The target was the RimJ/RimL family protein N-acetyltransferase from Bacteria, shown here as a sequence that may be one domain of it: MNIPELETERLRLRAWRDSDIEPYIEMCADEEIMRHLTGKPMTRQEGWRHAAYIIGHWQLRGYGHWALEHKESGLFAGRLGFFNPEDWPGFEIGWAISRPFWRQGLAEEGARRALAYAFEEMGREELISVINPENTASIALAEKLGERYQRDDEVFGHKVSIYGMSKRDWLAANKA
The binder was a nanobody (VHH) of 112 residues, and its starting design was: EVQLVESGGGLVQAGGSLRLSCVASGIILKLHIMAWYRQPPGNERDWVATIYRKQIAYADSVKGRFTVSRDNAKNTLYLQMNSLEPEDTATYYCWDYNSKIWGQGTLVTVSS

Predicted complex (target, then binder):
């Protein structure tokens, strides 16, 4: 399977490598990162299985979350991309950034590149983000990208907020 | 106030080794993305290596010869340079990505 590689000014959105797994396990064990994603940190075993789940999503759907490489440092910076496993509320864009890379605009930078890919190359007509209602930073980013609140929902027993955006809205926002 | 102070530079013959140190104050090194850069005479700064927790990345030109490490108790970053070549001659800088602070640099001269 060929996974497309995308680039931004500071990021390479690429296929996962073995070297990404340990940093990802560390992200999954980080209480601050995970507080507003799954509600609690993962064990090493859970983090490894989650990495396998994300990588397998590419095989099963033909799209997924990229591993983020921060070009200047050469380091793994997190994950960002698309998600729609069994029983998901829709075609989702999502992100999780490694803590030392926070507050540098990297999630926005990567997400804008992924949005262009979804709407211009994948031919998507709409997408959503599934966000913990207490995750005010992710909500703010979704709104900054042009997503709007759509509804509340429940995923695996957890209350979530669904934000979304149409291709029409995206094209209108990106016209000069 | 964040300060980074490099030391350990000097004159060495080709094939030799040096160990550089970067002592940090005002930050906890293990929580930051730290890097080594070098500036050859009359040239721009070039990336050498980056470290964050267990992640380490090296420039192709130094892989296998240079090793970055960190001593958390001393809040000190190290660069072990082995098999030095004249092309490694440069002022070496410690960089903290998170605070955007450079050290003052330490000169390494490799004679042929």
No binding measurement supports any statement about affinity below; structures and outcomes alike were computed. Residues are numbered sequentially along each chain as shown, not by an antibody scheme.

The first variant carried K54→R in CDR2 of the starting design. K54 lay against the target's E22 and formed a salt bridge with it, while sitting close to the target's R44, which has the same charge. With K54→R, the association of this binder with the target was predicted to hold, and the starting design remained the best so far. R54 formed salt bridges with E22 and E26 but stayed near R44. The likely reason is that the substitution preserved the positive charge, with its benefit and its cost.

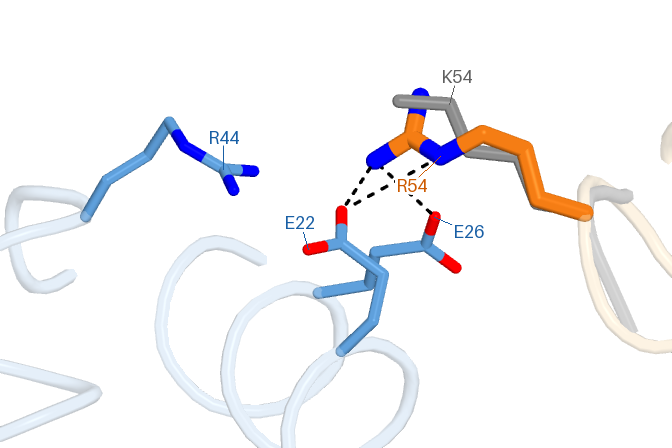
Close-up of K54→R, with the old side chain in gray, the new one in orange and the target's E22, E26 and R44 in blue. Here and below, any dashes link polar atoms that lie close in one sampled model; the description keeps to bonds found in a majority of the models.

The next variant combined T50→V and Y52→W in CDR2 with N98→I in CDR3. The T50 side chain hydrogen-bonded to the backbone of the target's S73 and packed on S73 and L75; Y52 packed on P100; the N98 side chain hydrogen-bonded to the backbone of P100. Once these three substitutions were in the sequence, affinity was predicted to be far lower, and the starting design was kept. The model gave no reliable placement for the variant, so its contacts cannot be described. One plausible contributor is isoleucine at 98, whose side chain cannot hydrogen-bond, but the three changes were not separated.

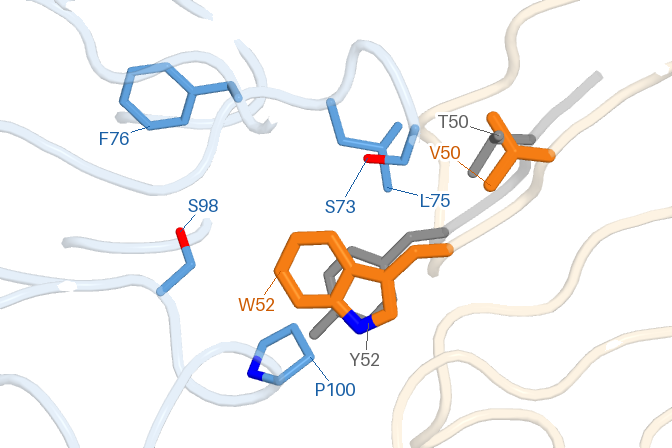
Close-up of Y52→W and T50→V, with the target's S73, L75, F76, S98 and P100.

Another variant of the starting design paired Y52→E with A57→G, both in CDR2. Y52 packed on the target's P100, and A57 on its G74. In the presence of Y52→E and A57→G, predicted binding to the target appeared severely diminished, and the pair was dropped. Again the modelled pose was too uncertain to read. Glutamate probably suited position 52 poorly, since it put a charge in place of an aromatic ring facing a nonpolar proline, though the share due to A57→G is unknown.

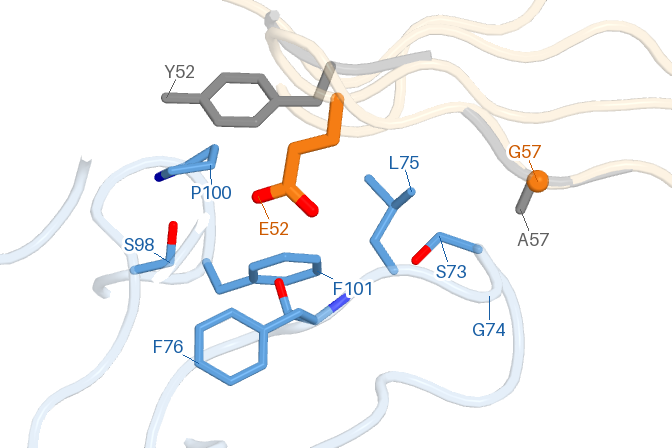
Close-up of Y52→E and A57→G, laid onto the earlier design's pose, with the target's S73, G74, L75, F76, S98, P100 and F101.

T50→K, Y52→F and Q55→F were then introduced together into the starting design. T50 and Y52 made the contacts already described, while Q55 packed on the target's P23, L75 and F76 and hydrogen-bonded through its side chain to the backbone of F76. This trio seemed to diminish predicted affinity greatly, so the best design so far did not change. The new contacts could not be resolved with confidence. Phenylalanine at 55 could not have replaced glutamine's hydrogen bond, which may be part of the explanation.

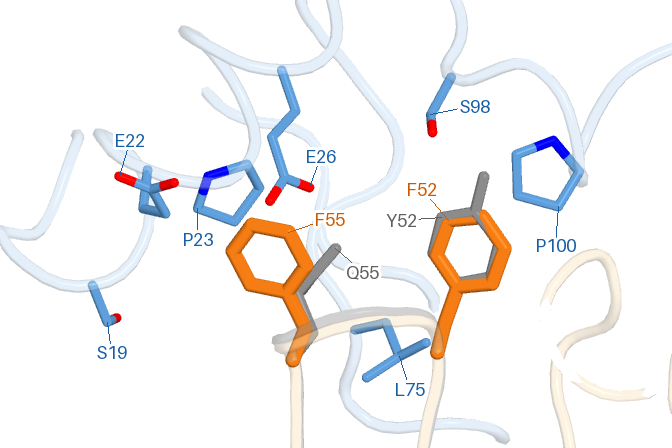
Close-up of Q55→F and Y52→F, laid onto the earlier design's pose, with the target's S19, E22, P23, E26, L75, S98 and P100.

Y52→F returned in the following variant, now with Q55→Y and, in CDR3, Y97→W. In the starting design, Y97 packed on the target's H70; Y52 and Q55 touched P100 and the P23, L75 and F76 patch, respectively. What the three substitutions produced, where the target is concerned, was much weaker predicted binding, and none was carried forward. No trustworthy pose emerged. The new side chains at 55 and 97 were both larger than the old ones, so crowding is a possible cause, but not an isolated one.

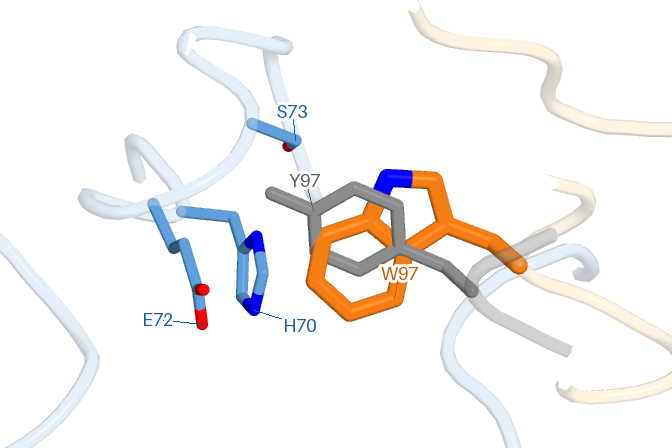
Close-up of Y97→W, with the target's H70, E72 and S73.

K30→R in CDR1 and R53→Y in CDR2 were tried next on the starting design. K30 had no lasting contact with the target, and R53 only grazed E26. With K30→R and R53→Y, the association of this binder with the target was predicted to deteriorate, and both were discarded. R30 still found no stable partner, whereas Y53 packed on E26. The extra contact evidently did not compensate; losing a positive charge beside an acidic residue may have mattered.

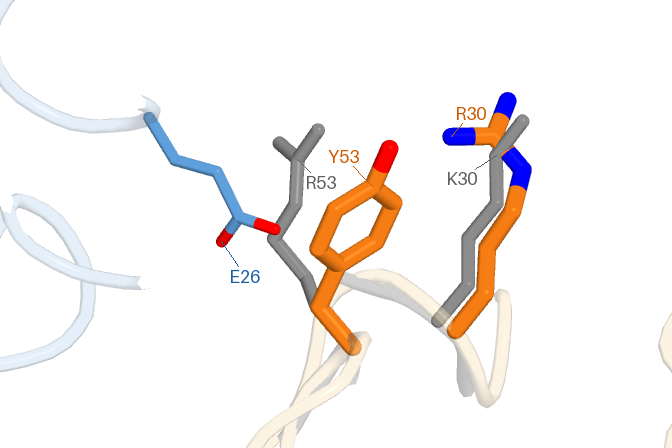
Close-up of R53→Y and K30→R, with the target's E26.

I33→V in CDR1 and K54→S in CDR2 followed, again on the starting design. I33 packed on the target's L75, P100 and F101, and K54 had its salt bridge with E22 and its uneasy proximity to R44. Once I33→V and K54→S were in the sequence, affinity was predicted to be higher, and this variant became the best design so far. V33 kept the same three neighbors. S54 gave up the salt bridge but hydrogen-bonded to E26 through both its backbone and its side chain. A small polar residue may suit this spot by bonding to E26 without placing a charge near R44, although the two substitutions were not tested apart.

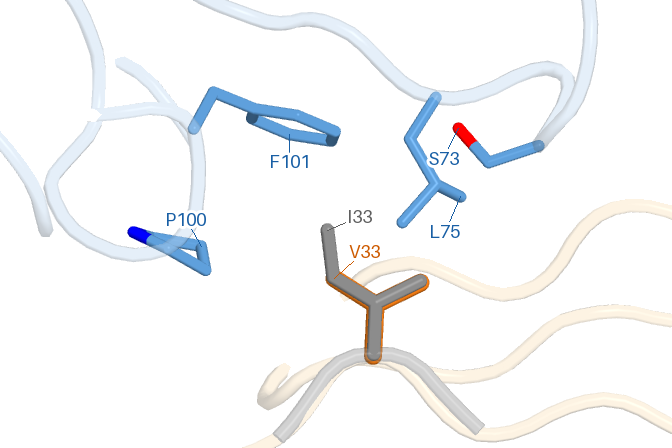
Close-up of I33→V, with the target's S73, L75, P100 and F101.

A57→L, a single substitution, was made on that design. A57 packed on the target's G74. In the presence of A57→L, predicted binding to the target appeared enhanced, and leucine was carried forward. L57 packed on both G74 and L75. Elsewhere, T50 lost its contacts with S73, including the hydrogen bond, and Y52 no longer packed on L75. The larger nonpolar side chain, meeting a leucine on the target, presumably outweighed those losses.

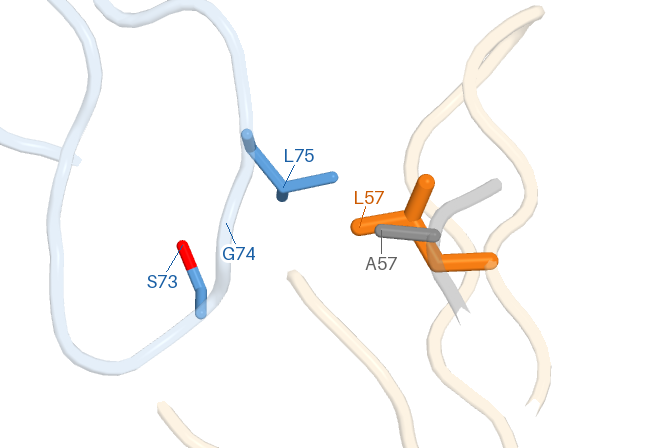
Close-up of A57→L, with the target's S73, G74 and L75.

The same position was then changed by L57→Y alone, with L57 starting from its packing on the target's G74 and L75. L57→Y seemed to diminish predicted affinity, and L57 stayed in the best design so far. Y57 still packed on L75 but lost G74, while Y52 regained contact with L75. A bulkier side chain with a polar hydroxyl was probably less well matched to this small nonpolar patch.

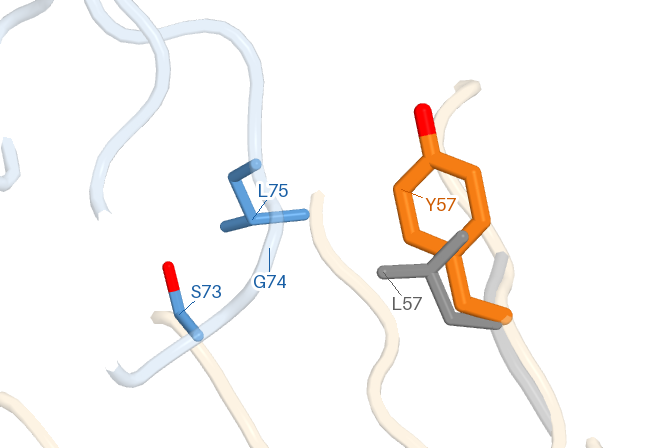
Close-up of L57→Y, with the target's S73, G74 and L75.

Three CDR1 substitutions came together next: I28→D, L31→Y and V33→I. I28 had no steady contact with the target, L31 made only marginal contact with P100, and V33 packed on L75 and P100. What these substitutions produced, where the target is concerned, was tighter predicted binding, and all three entered the best design so far. D28 remained without a stable partner, Y31 packed on R99, and I33 touched F101 as well as L75 and P100. An aromatic ring against arginine is a favorable pairing and may have helped, but the individual contributions are unknown.

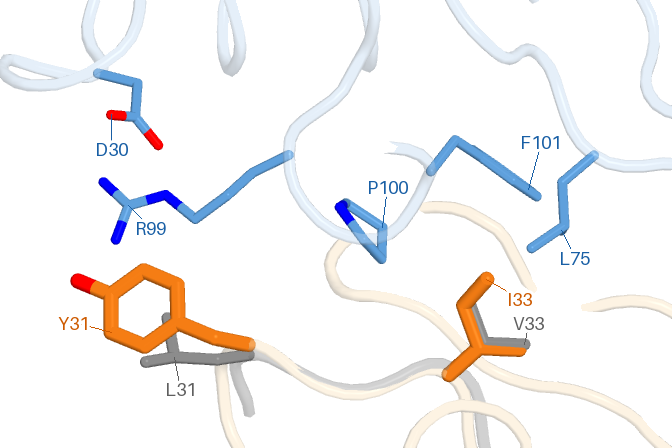
Close-up of V33→I and L31→Y, with the target's D30, L75, R99, P100 and F101.

Y31→S, S54→L and L57→I were then combined on the new best design. Y31 packed on the target's R99, S54 made its backbone and side-chain hydrogen bonds to E26, and L57 packed on G74 and L75. With these substitutions, the association of this binder with the target was predicted to deteriorate sharply, and none was kept. S31 only skimmed P100, L54 packed on E22 without hydrogen bonds to E26, and I57 retained both of its neighbors. The loss of polar contact with E26 is a reasonable suspect, as is the loss of the ring at 31.

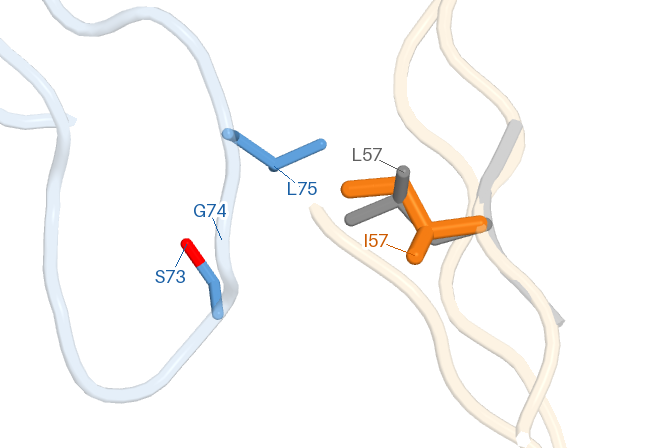
Close-up of L57→I, with the target's S73, G74 and L75.

R53→H, Q55→W and Y97→W formed the next variant. In the best design so far, R53 packed on the target's E26, Q55 held its P23, L75 and F76 contacts, and Y97 packed on H70, F101 and Q104 while hydrogen-bonding to Q104. Once R53→H, Q55→W and Y97→W were in the sequence, affinity was predicted to be far lower, and the design went unchanged. The interface could not be modelled with confidence. Tryptophan's bulk at 55 and 97 may have been hard to accommodate.

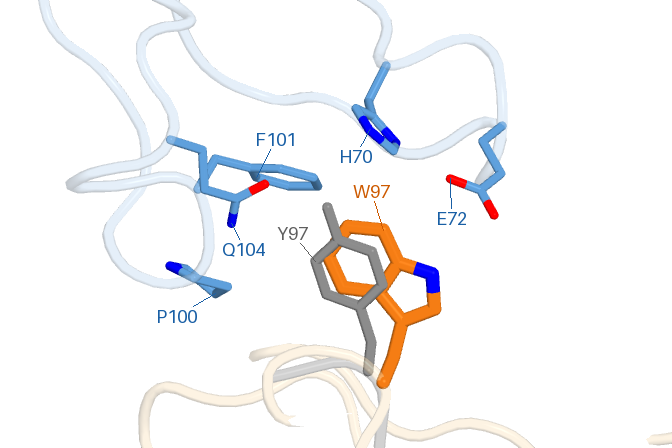
Close-up of Y97→W, with the target's H70, E72, P100, F101 and Q104.

I33→L, Y52→E and Q55→P were also tried together. I33 packed on the target's L75, P100 and F101, Y52 on P100, and Q55 on P23, L75 and F76, with its hydrogen bond to the F76 backbone. In the presence of these substitutions, predicted binding to the target appeared greatly diminished, and they were rejected. No dependable contacts could be assigned. Proline's side chain cannot hydrogen-bond as glutamine's did, which offers one partial explanation.

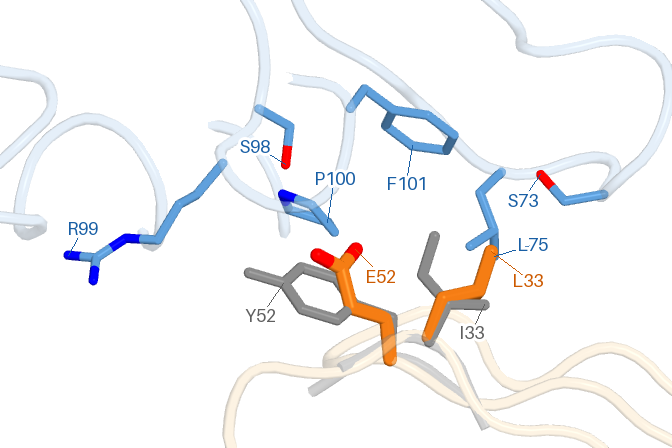
Close-up of Y52→E and I33→L, laid onto the earlier design's pose, with the target's S73, L75, S98, R99, P100 and F101.

Y97→L was tested alone, replacing a tyrosine that packed on the target's H70, F101 and Q104 and hydrogen-bonded to Q104. Y97→L seemed to leave predicted affinity intact, and tyrosine was retained. L97 packed on H70, E72 and S73 instead. These replacement contacts probably offset the lost hydrogen bond.

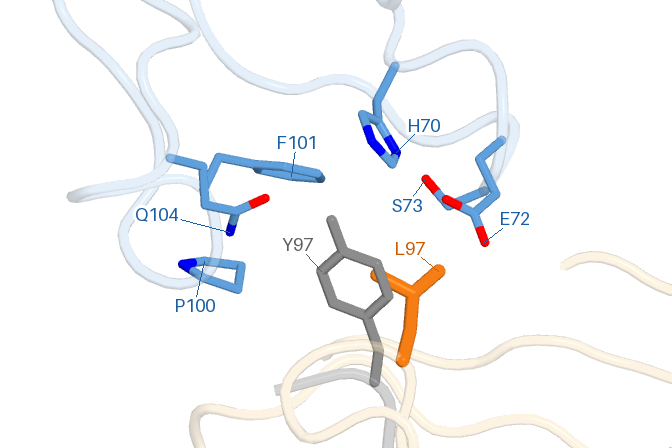
Close-up of Y97→L, with the target's H70, E72, S73, P100, F101 and Q104.

Y97→I, also alone, replaced the same tyrosine and its contacts with H70, F101 and Q104. What Y97→I produced, where the target is concerned, was weaker predicted binding, so Y97 stayed. I97 had no lasting contact with the target. Isoleucine is as large as leucine but branches closer to the backbone, and that shape may have kept it from finding substitute contacts.

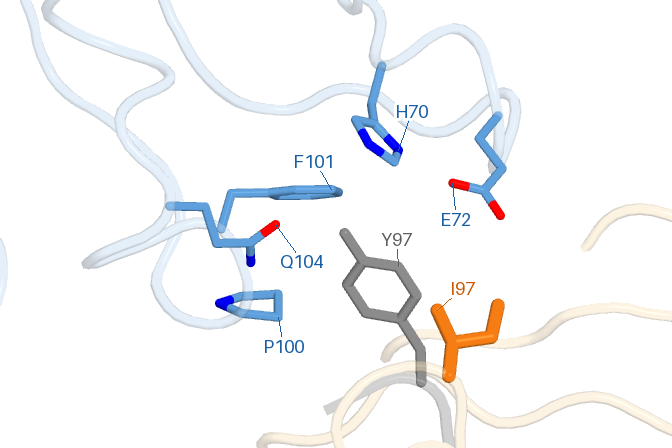
Close-up of Y97→I, with the target's H70, E72, P100, F101 and Q104.

R53→Y, S54→K and Y97→K were combined on the same best design. R53 packed on the target's E26, S54 hydrogen-bonded to E26, and Y97 had its contacts with H70, F101 and Q104. With these three substitutions, the association of this binder with the target was predicted to deteriorate markedly, and the design stood. The pose was too uncertain to interpret. A charged lysine in place of tyrosine at 97 may have fitted poorly beside F101, but no single change can be blamed.

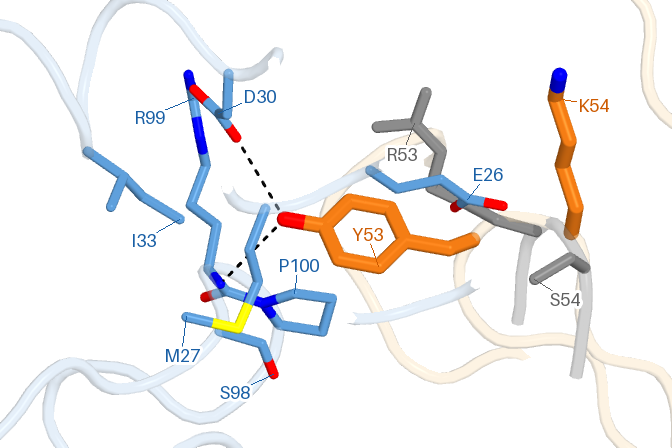
Close-up of R53→Y and S54→K, with the target's E26, M27, D30, I33, S98, R99 and P100.

No further variants were tried, and the best design overall was the one that gained I28→D, L31→Y and V33→I. Relative to the starting design it carried I28→D, L31→Y, K54→S and A57→L, with I33 restored, and its predicted affinity was far higher. Its sequence was: EVQLVESGGGLVQAGGSLRLSCVASGIDLKYHIMAWYRQPPGNERDWVATIYRSQILYADSVKGRFTVSRDNAKNTLYLQMNSLEPEDTATYYCWDYNSKIWGQGTLVTVSS

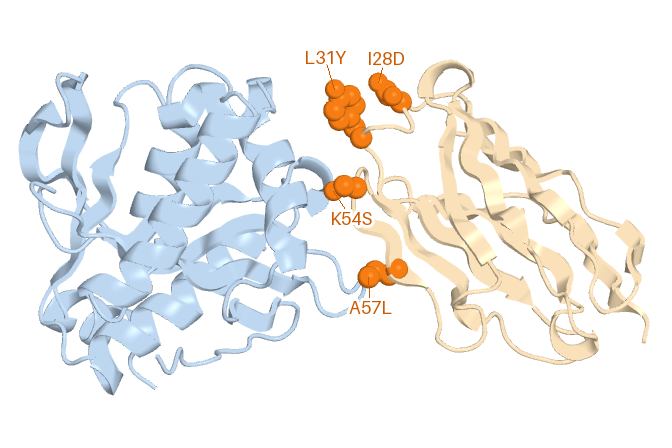
The whole final complex, with the target in pale blue, the binder in pale orange and the side chains that differ from the start as orange spheres.

Taken together, the predictions favor a binder that covers the target's nonpolar patch around L75, P100 and F101 and satisfies the polar and charged groups at its edges. Position 57 had the clearest evidence: leucine was preferred to both alanine and tyrosine in single substitutions. At 33, isoleucine or valine appeared serviceable. At 97, tyrosine and leucine were predicted to be equivalent and isoleucine worse, while tryptophan and lysine appeared only in combinations that fared badly. Serine at 54, bonding to E26, and tyrosine at 31, against R99, belonged to improved designs, but neither was isolated. Glutamine at 55, tyrosine at 52 and asparagine at 98 are best left alone: every variant that changed them was predicted to bind far more weakly, though always with other substitutions present. Arginine at 53, near E26, also merits keeping, with the same caveat. What to avoid, on this evidence, is a large ring or proline at 55, a negative charge at 52, and several simultaneous changes to residues already in contact with the target.